# Interface changes in a nanobody against a Micromonospora nuclease superfamily protein

The target was a PD-(D/E)XK nuclease superfamily protein from Micromonospora.

Target sequence: MVTALAVLSHPQVASKADERLLEALLLAGLRCIPGLADALFRCGPDVAFDLGQRGRQADIVGTRAGQIVIECEVKIRSRLNSQQDDDTQLDKYASHAPAEAQLFLLTTQAHHAKLSAYLAHVRSLDRWSLLWLPDVYTAIEKSAGRIAPGDGSAERLACALARLR

Starting nanobody, numbered sequentially: QVQLQESGGGLVQAGGSLRLSCAASGRTDGIYAMAWFRQTPGKEREFVAAIVFKQDVALYADSVKGRLTISRGNAKNTVSLQMNVLKPDDTAVYYCAARVWEGRRLVRYWGQGTQVTVSS

The predicted pose of the binder on its target:
């Protein structure tokens, strides 16, 4: 299971399809692996994760007691050359997020150099905290032993991983 | 619970250089990032540069266009801002900031600021 996520950092799989797959795997992990969310976001327990509303929210949203406390955007694409509205995407998400929500940007070192030019235009940059994809893999690997047999978590994660094929 | 002390501000002629420093003290074991902001009278604070400690990655606002460089200092929990080819438009109060994990919250701390004045 963890091996499939490690493959996503490989150069030959870094594409738009790989980004959508990573989002799905991360969401499944956040829902199914006890302690993963806290390891990544330091958010504590009782956060529910879902896909963000397109155009208004980052890729993954975490709520506690009905309030948004986390938004996580996944940016591992090889190129960010769209201008106009794409240059302000993170600013749009920050403007809609509650002031107290924690905002995270998941990326890789290989992609970071291309991101630097994009991020230079993001006015809300100081609200965003970086996550590195290898650290996510490490957190998943360390947390994977917590999946209890028979509670459905392993089956949901296996289903998500089967979509890699 | 974190105190930030800036130093290195002053008066410099256009085209000159200046190096700012910021030292964090107190409960510094949870520092996520340290950053520089600047502010001119009547305007909001403007992000200048940040360095993310764990990943050792520097991030910059477009307005500084590679003229300013943030780096970790020699002392622990210290950052510097090397400012080259200074312009009168760089005149501002420069604030050090830190974002620090305190439990489950990422809390922001500010320094008192140091004046940088670039004469034409």
């Amino acid at each position: 299971m963890v091996t499939a996520l490690a493959v996503l950092s490989h150069p030959q799989v870094a594409s738009k399809a790989d980004e959508r797959l990573l989002e799905a795997l991360l969401l499944a992990g956040l829902r199914c692996i006890p302690g993963l969310a806290d390891a990544l976001f330091r958010c504590g327990p009782d956060v529910a994760f879902d896909l963000g509303q397109r155009g208004r929210q980052a890729d993954i949203v975490g709520t506690r007691a009905g309030q948004i406390v986390i938004e996580c955007e996944v940016k591992i694409r090889s190129r960010l050359n769209s201008q106009q509205d794409d240059d302000t995407q993170l600013d749009k998400y920050a403007s809609h997020a509650p002031a107290e929500a924690q905002l995270f940007l998941l990326t890789t070192q290989a992609h970071h150099a291309k991101l630097s030019a994009y991020l230079a235009h993001v006015r809300s940059l100081d609200r965003w905290s970086l996550l590195w994809l290898p650290d996510v893999y490490t957190a998943i690997e360390k947390s994977a032993g917590r999946i209890a047999p028979g509670d459905g978590s392993a089956e949901r994660l296996a289903c998500a991983l089967a979509r890699l094929r | 619970q974190v105190q930030l002390q800036e130093s290195g501000g002053g008066l410099v002629q256009a085209g000159g250089s200046l190096r700012l420093s910021c030292a964090a003290s107190g409960r510094t074991d949870g520092i996520y990032a340290m950053a520089w902001f600047r502010q001119t009278p009547g305007k909001e604070r403007e992000f200048v540069a940040a360095i993310v400690f764990k990943q050792d990655v520097a991030l910059y606002a477009d307005s500084v266009k590679g003229r300013l460089t943030i780096s970790r200092g020699n002392a622990k929990n210290t950052v510097s801002l090397q400012m080259n080819v200074l312009k009168p438009d760089d005149t501002a109060v420069y604030y050090c900031a830190a974002r620090v994990w305190e439990g489950r919250r990422l809390v922001r701390y500010w320094g008192q600021g140091t004046q940088v004045t670039v004469s034409s």

All structures and outcomes described here were computed predictions about the interface, and none was measured in a laboratory.

## Q55N/G103Y

Q55N/G103Y was predicted to be strongly deleterious relative to the starting design. Binder Q55, in CDR2, had rested against target W132, while G103, in CDR3, had only grazed target R42. The variant could not be placed reliably on the target, and the effect of shortening the amide could not be separated from that of replacing glycine with a ring.

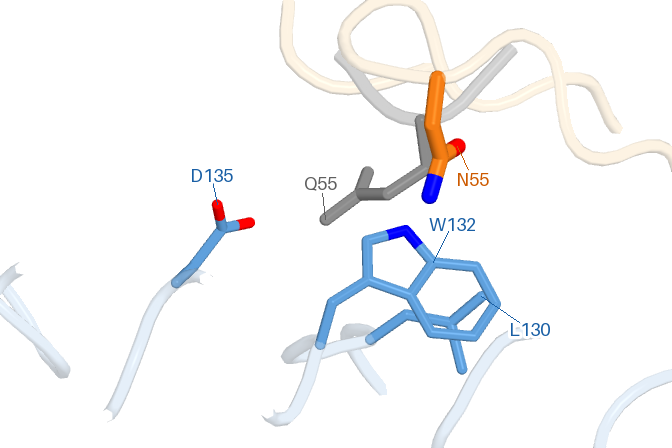
Q55N overlaid on the earlier pose, with the old side chain gray, the new one orange, and target L130, W132 and D135 blue. These views use one predicted model apiece and draw its polar contacts as dashes; the text counts only contacts that most of the models share.

## Q55E

Predicted affinity fell sharply with Q55E. The glutamine had lain against target W132, and no dependable binding arrangement emerged with glutamate. Because the two side chains are similar in size, the likely cause was the added negative charge near target D135 or the loss of the amide's hydrogen-bond donor.

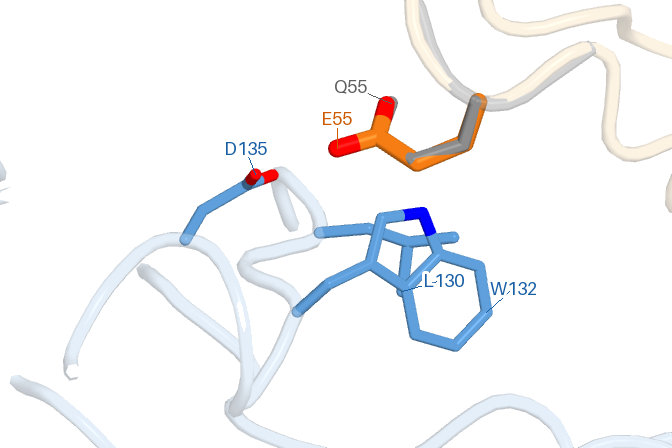
Q55E overlaid on the earlier pose, with target L130, W132 and D135.

## Y32D

The Y32D variant was expected to be a much weaker binder. In CDR1, Y32 had packed against target S129 and hydrogen-bonded to the backbone of target L130. With aspartate the pose became uncertain, plausibly because a short, charged side chain could neither cover this strand nor reach its backbone.

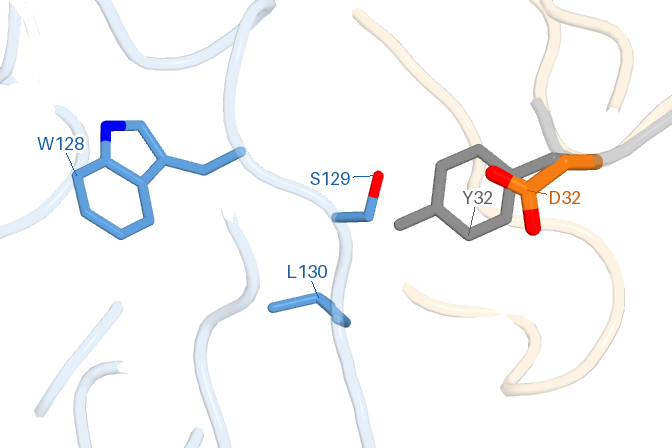
Y32D overlaid on the earlier pose, with target W128, S129 and L130.

## G30D

G30D was expected to enhance affinity and was carried forward. The CDR1 glycine had made no consistent contact, whereas aspartate formed a salt bridge with R42 in a target loop. Binder Q55 also gained a hydrogen bond to target D135. The benefit probably came from pairing the arginine with an opposite charge at a previously unused position.

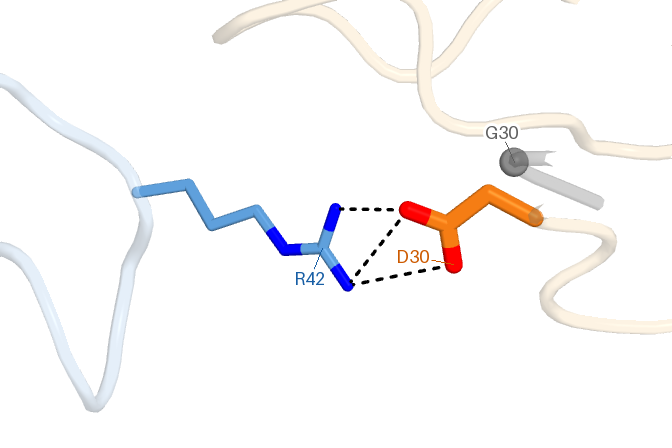
G30D beside target R42.

## D30S

D30S was expected to reduce affinity relative to the best design so far. Serine made no lasting contact in place of the salt bridge to target R42. The bond from binder Q55 to target D135 also disappeared, as did a salt bridge from binder R104 to target D38. A small polar group appeared to be no substitute for the charge, and D30 was retained.

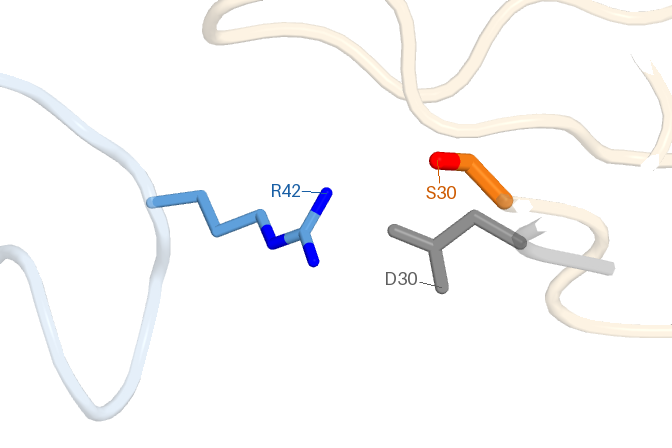
D30S beside target R42.

## G103W

G103W was predicted to be highly deleterious. The CDR3 glycine had only brushed target R42, yet the variant had no reliable pose. Direct contacts did not explain the loss, although the loop may have needed glycine's small size or backbone freedom.

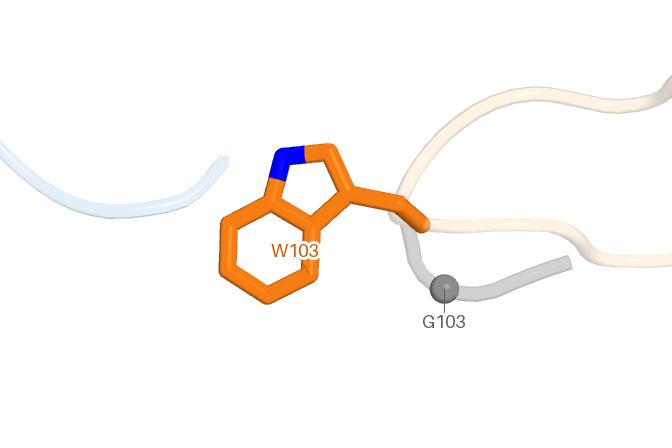
G103W overlaid on the earlier pose, with no target residue near enough to be drawn.

## L106Q

Predicted affinity rose with L106Q, which joined G30D in the best design so far. The CDR3 leucine had made marginal contact with target Q102 and S129, whereas glutamine hydrogen-bonded to S129. An amide probably suited these polar strand residues better than a hydrocarbon. Elsewhere, binder Q55 gained a hydrogen bond to the backbone of target L130, and binder R104 lost its salt bridge to target D38.

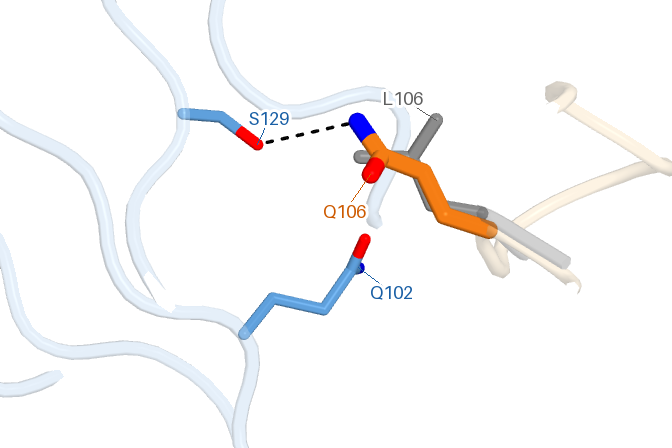
L106Q with target Q102 and S129.

## R104T

R104T was predicted to be neutral and was not adopted. Binder R104, in CDR3, had lain along target R42, C43 and G44, close to the like charge of target R64. Threonine kept the contacts with R42 and C43, so relief of repulsion may have offset the reduced packing.

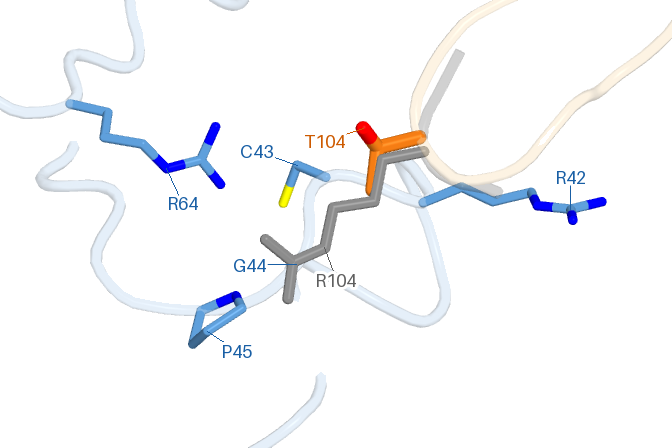
R104T with target R42, C43, G44, P45 and R64.

## Q55D/R99L

Q55D/R99L was expected to reduce affinity greatly. Binder Q55 had bonded to the backbone of target L130 and packed against W132. Binder R99, in CDR3, had hydrogen-bonded to target S129 and the backbones of D126 and W128. Neither replacement side chain could donate hydrogen bonds, a possible reason why no credible pose remained, but their separate effects were unresolved.

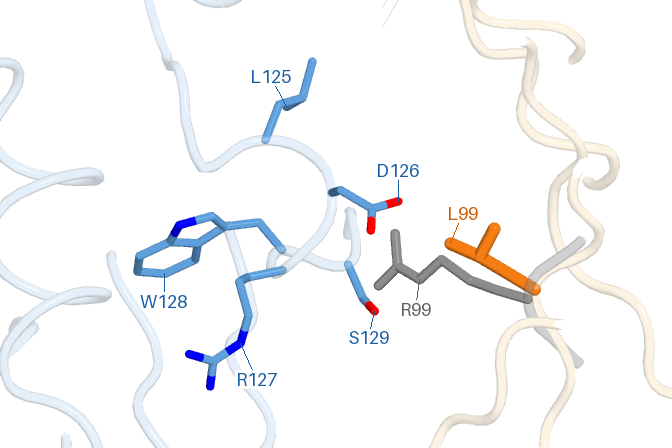
R99L overlaid on the earlier pose, with target L125, D126, R127, W128 and S129.

## D30S/G103H

With D30S/G103H, predicted affinity dropped steeply. Binder position 30 lost its salt bridge to target R42, position 103 lost its light contact with the same residue, and neither new side chain engaged the target consistently. D30S alone had been less damaging in an earlier background, which suggested, without establishing, an added cost from histidine.

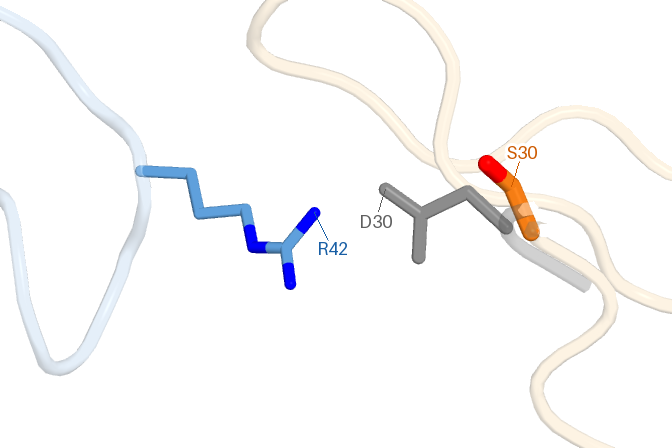
D30S from the paired variant, with target R42.

## D30G

The reversion D30G was predicted to be strongly deleterious. It removed the carboxylate that had paired with target R42 and left the binder's placement uncertain, again pointing to the value of that salt bridge. The contacts did not explain why glycine had supported a defined pose in the starting design but not here.

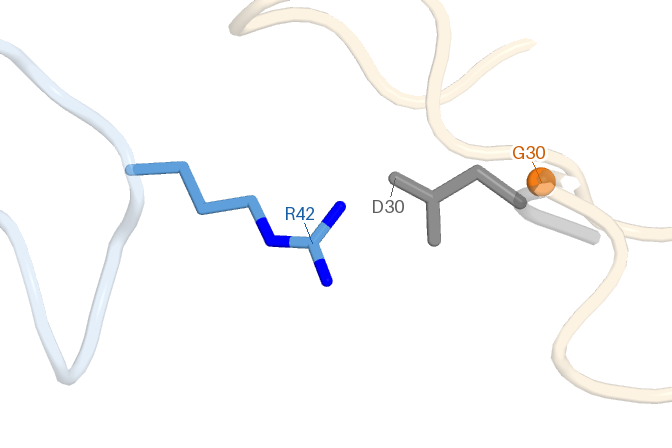
D30G beside target R42.

## W101Q

W101Q was expected to give a far weaker binder. The CDR3 tryptophan had packed against target R42 and F104, and no reliable complex was obtained with glutamine. A broad indole ring can lie against both an arginine and an aromatic side chain, a role that a flexible amide probably could not fill.

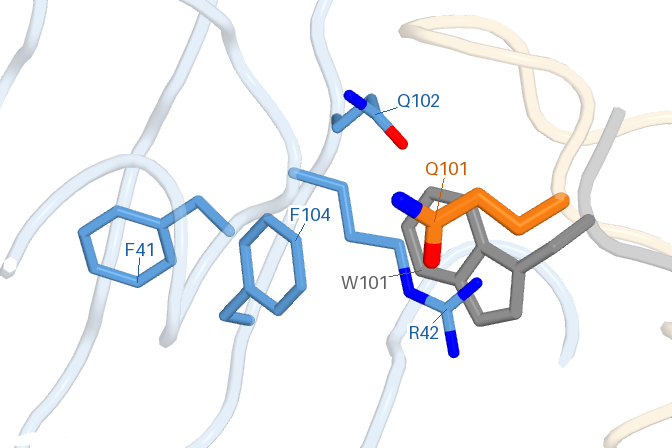
W101Q overlaid on the earlier pose, with target F41, R42, Q102 and F104.

## R104M/R105N

Predicted affinity fell markedly with R104M/R105N. Binder R104 had covered target R42 through G44, while binder R105 had only skimmed target E100 and Q102. The variant lacked both CDR3 charges and had no well-defined pose. The earlier tolerance of threonine suggested that arginine at 104 was dispensable, but methionine, the change at 105 or their combination could have been responsible.

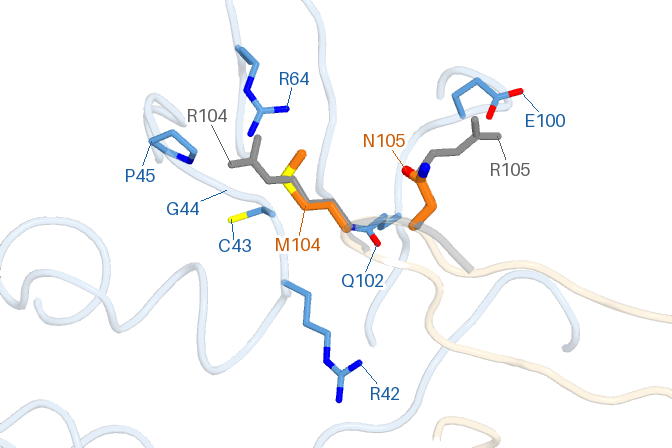
R104M/R105N with target R42, C43, G44, P45, R64, E100 and Q102.

## V52N/R104Y

V52N/R104Y was predicted to be beneficial, and both changes entered the best design so far. Binder position 52, in CDR2, made only slight contact with target L130 before and after. At binder position 104, packing shifted from target R42, C43 and G44 to C43, G44 and P45, and the positive charge near target R64 was removed.

Binder R105 now packed against target Q102, and binder Q106 gained a backbone hydrogen bond to that residue, while binder K54 lost its salt bridge to target D135. An uncharged ring lying on the target loop was a plausible source of the gain, although neither change was tested alone.

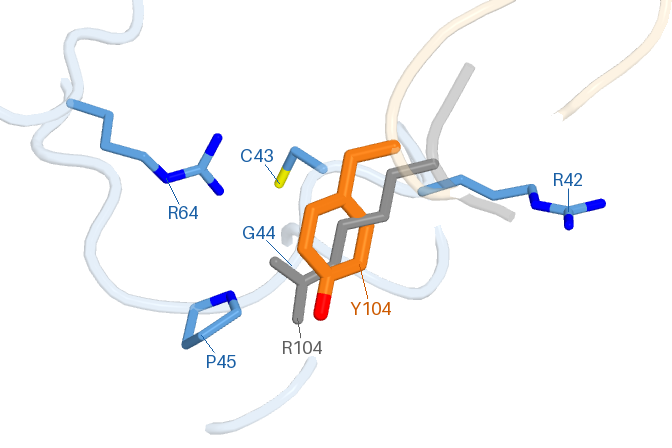
R104Y with target R42, C43, G44, P45 and R64.

## D30G/Y32V

The D30G/Y32V variant was expected to bind much more weakly. These CDR1 changes removed the salt bridge to target R42 and the hydrogen bond to the backbone of target L130, and valine scarcely reached target S129. Binder R99 also lost its bond to the backbone of target W128, and binder Q106 replaced R105 in packing against target Q102. Both changes probably contributed, since each position had been sensitive on its own.

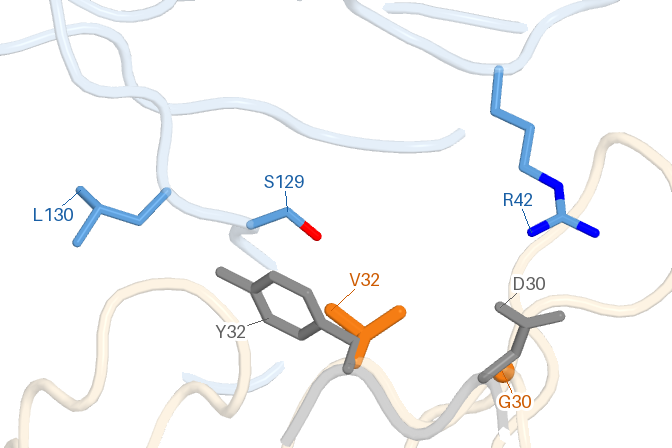
D30G/Y32V with target R42, S129 and L130.

## Y32L

Y32L was expected to reduce affinity substantially. Leucine only grazed target S129 and had no hydroxyl to bond with the backbone of target L130. Binder R99 lost its bond to the target W128 backbone, and binder W101 and R105 lost their packing against target F104 and Q102, respectively.

New packing of binder F47 against target D126, and hydrogen bonds from binder Y104 and Q106 to target Q102, did not compensate. Hydrophobic bulk alone appeared insufficient at position 32.

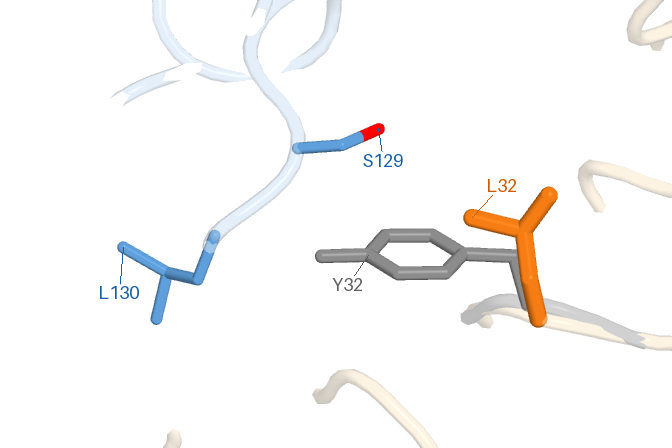
Y32L with target S129 and L130.

## G30D/V52N/R104Y/L106Q

The best design overall carried G30D/V52N/R104Y/L106Q. It was expected to be a much stronger binder than the starting nanobody, and its interface was predicted with confidence.

Final sequence: QVQLQESGGGLVQAGGSLRLSCAASGRTDDIYAMAWFRQTPGKEREFVAAINFKQDVALYADSVKGRLTISRGNAKNTVSLQMNVLKPDDTAVYYCAARVWEGYRQVRYWGQGTQVTVSS

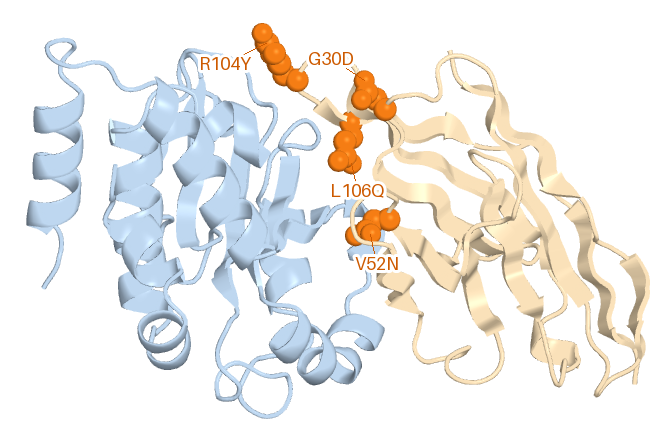
The final complex, with the target pale blue, the binder pale orange and the side chains that differ from the start as orange spheres.

## What the predictions favored

The predictions favored hydrogen bonding along the target segment from D126 to W132. On the binder, this meant tyrosine at 32 and glutamine at 55, each combining packing with a bond to the target backbone, together with glutamine at 106 and arginine at 99, the last never changed alone. Binder F37 and R108 met target D126, F47 and L59 met L125, V57 met L130 and W132, and D62 met A120 and H121, but alternatives at these positions were not tested.

Around the target loop from R42 to P45, the favored binder had aspartate at 30 to pair with R42 and tryptophan at 101 to pack against it. Binder position 104 did not need a positive charge, and tyrosine there, alongside asparagine at 52, did best.

The predictions disfavored removing the charge at 30, replacing the aromatic rings at 32 or 101, placing an acid at 55, and substituting a bulky residue for glycine at 103.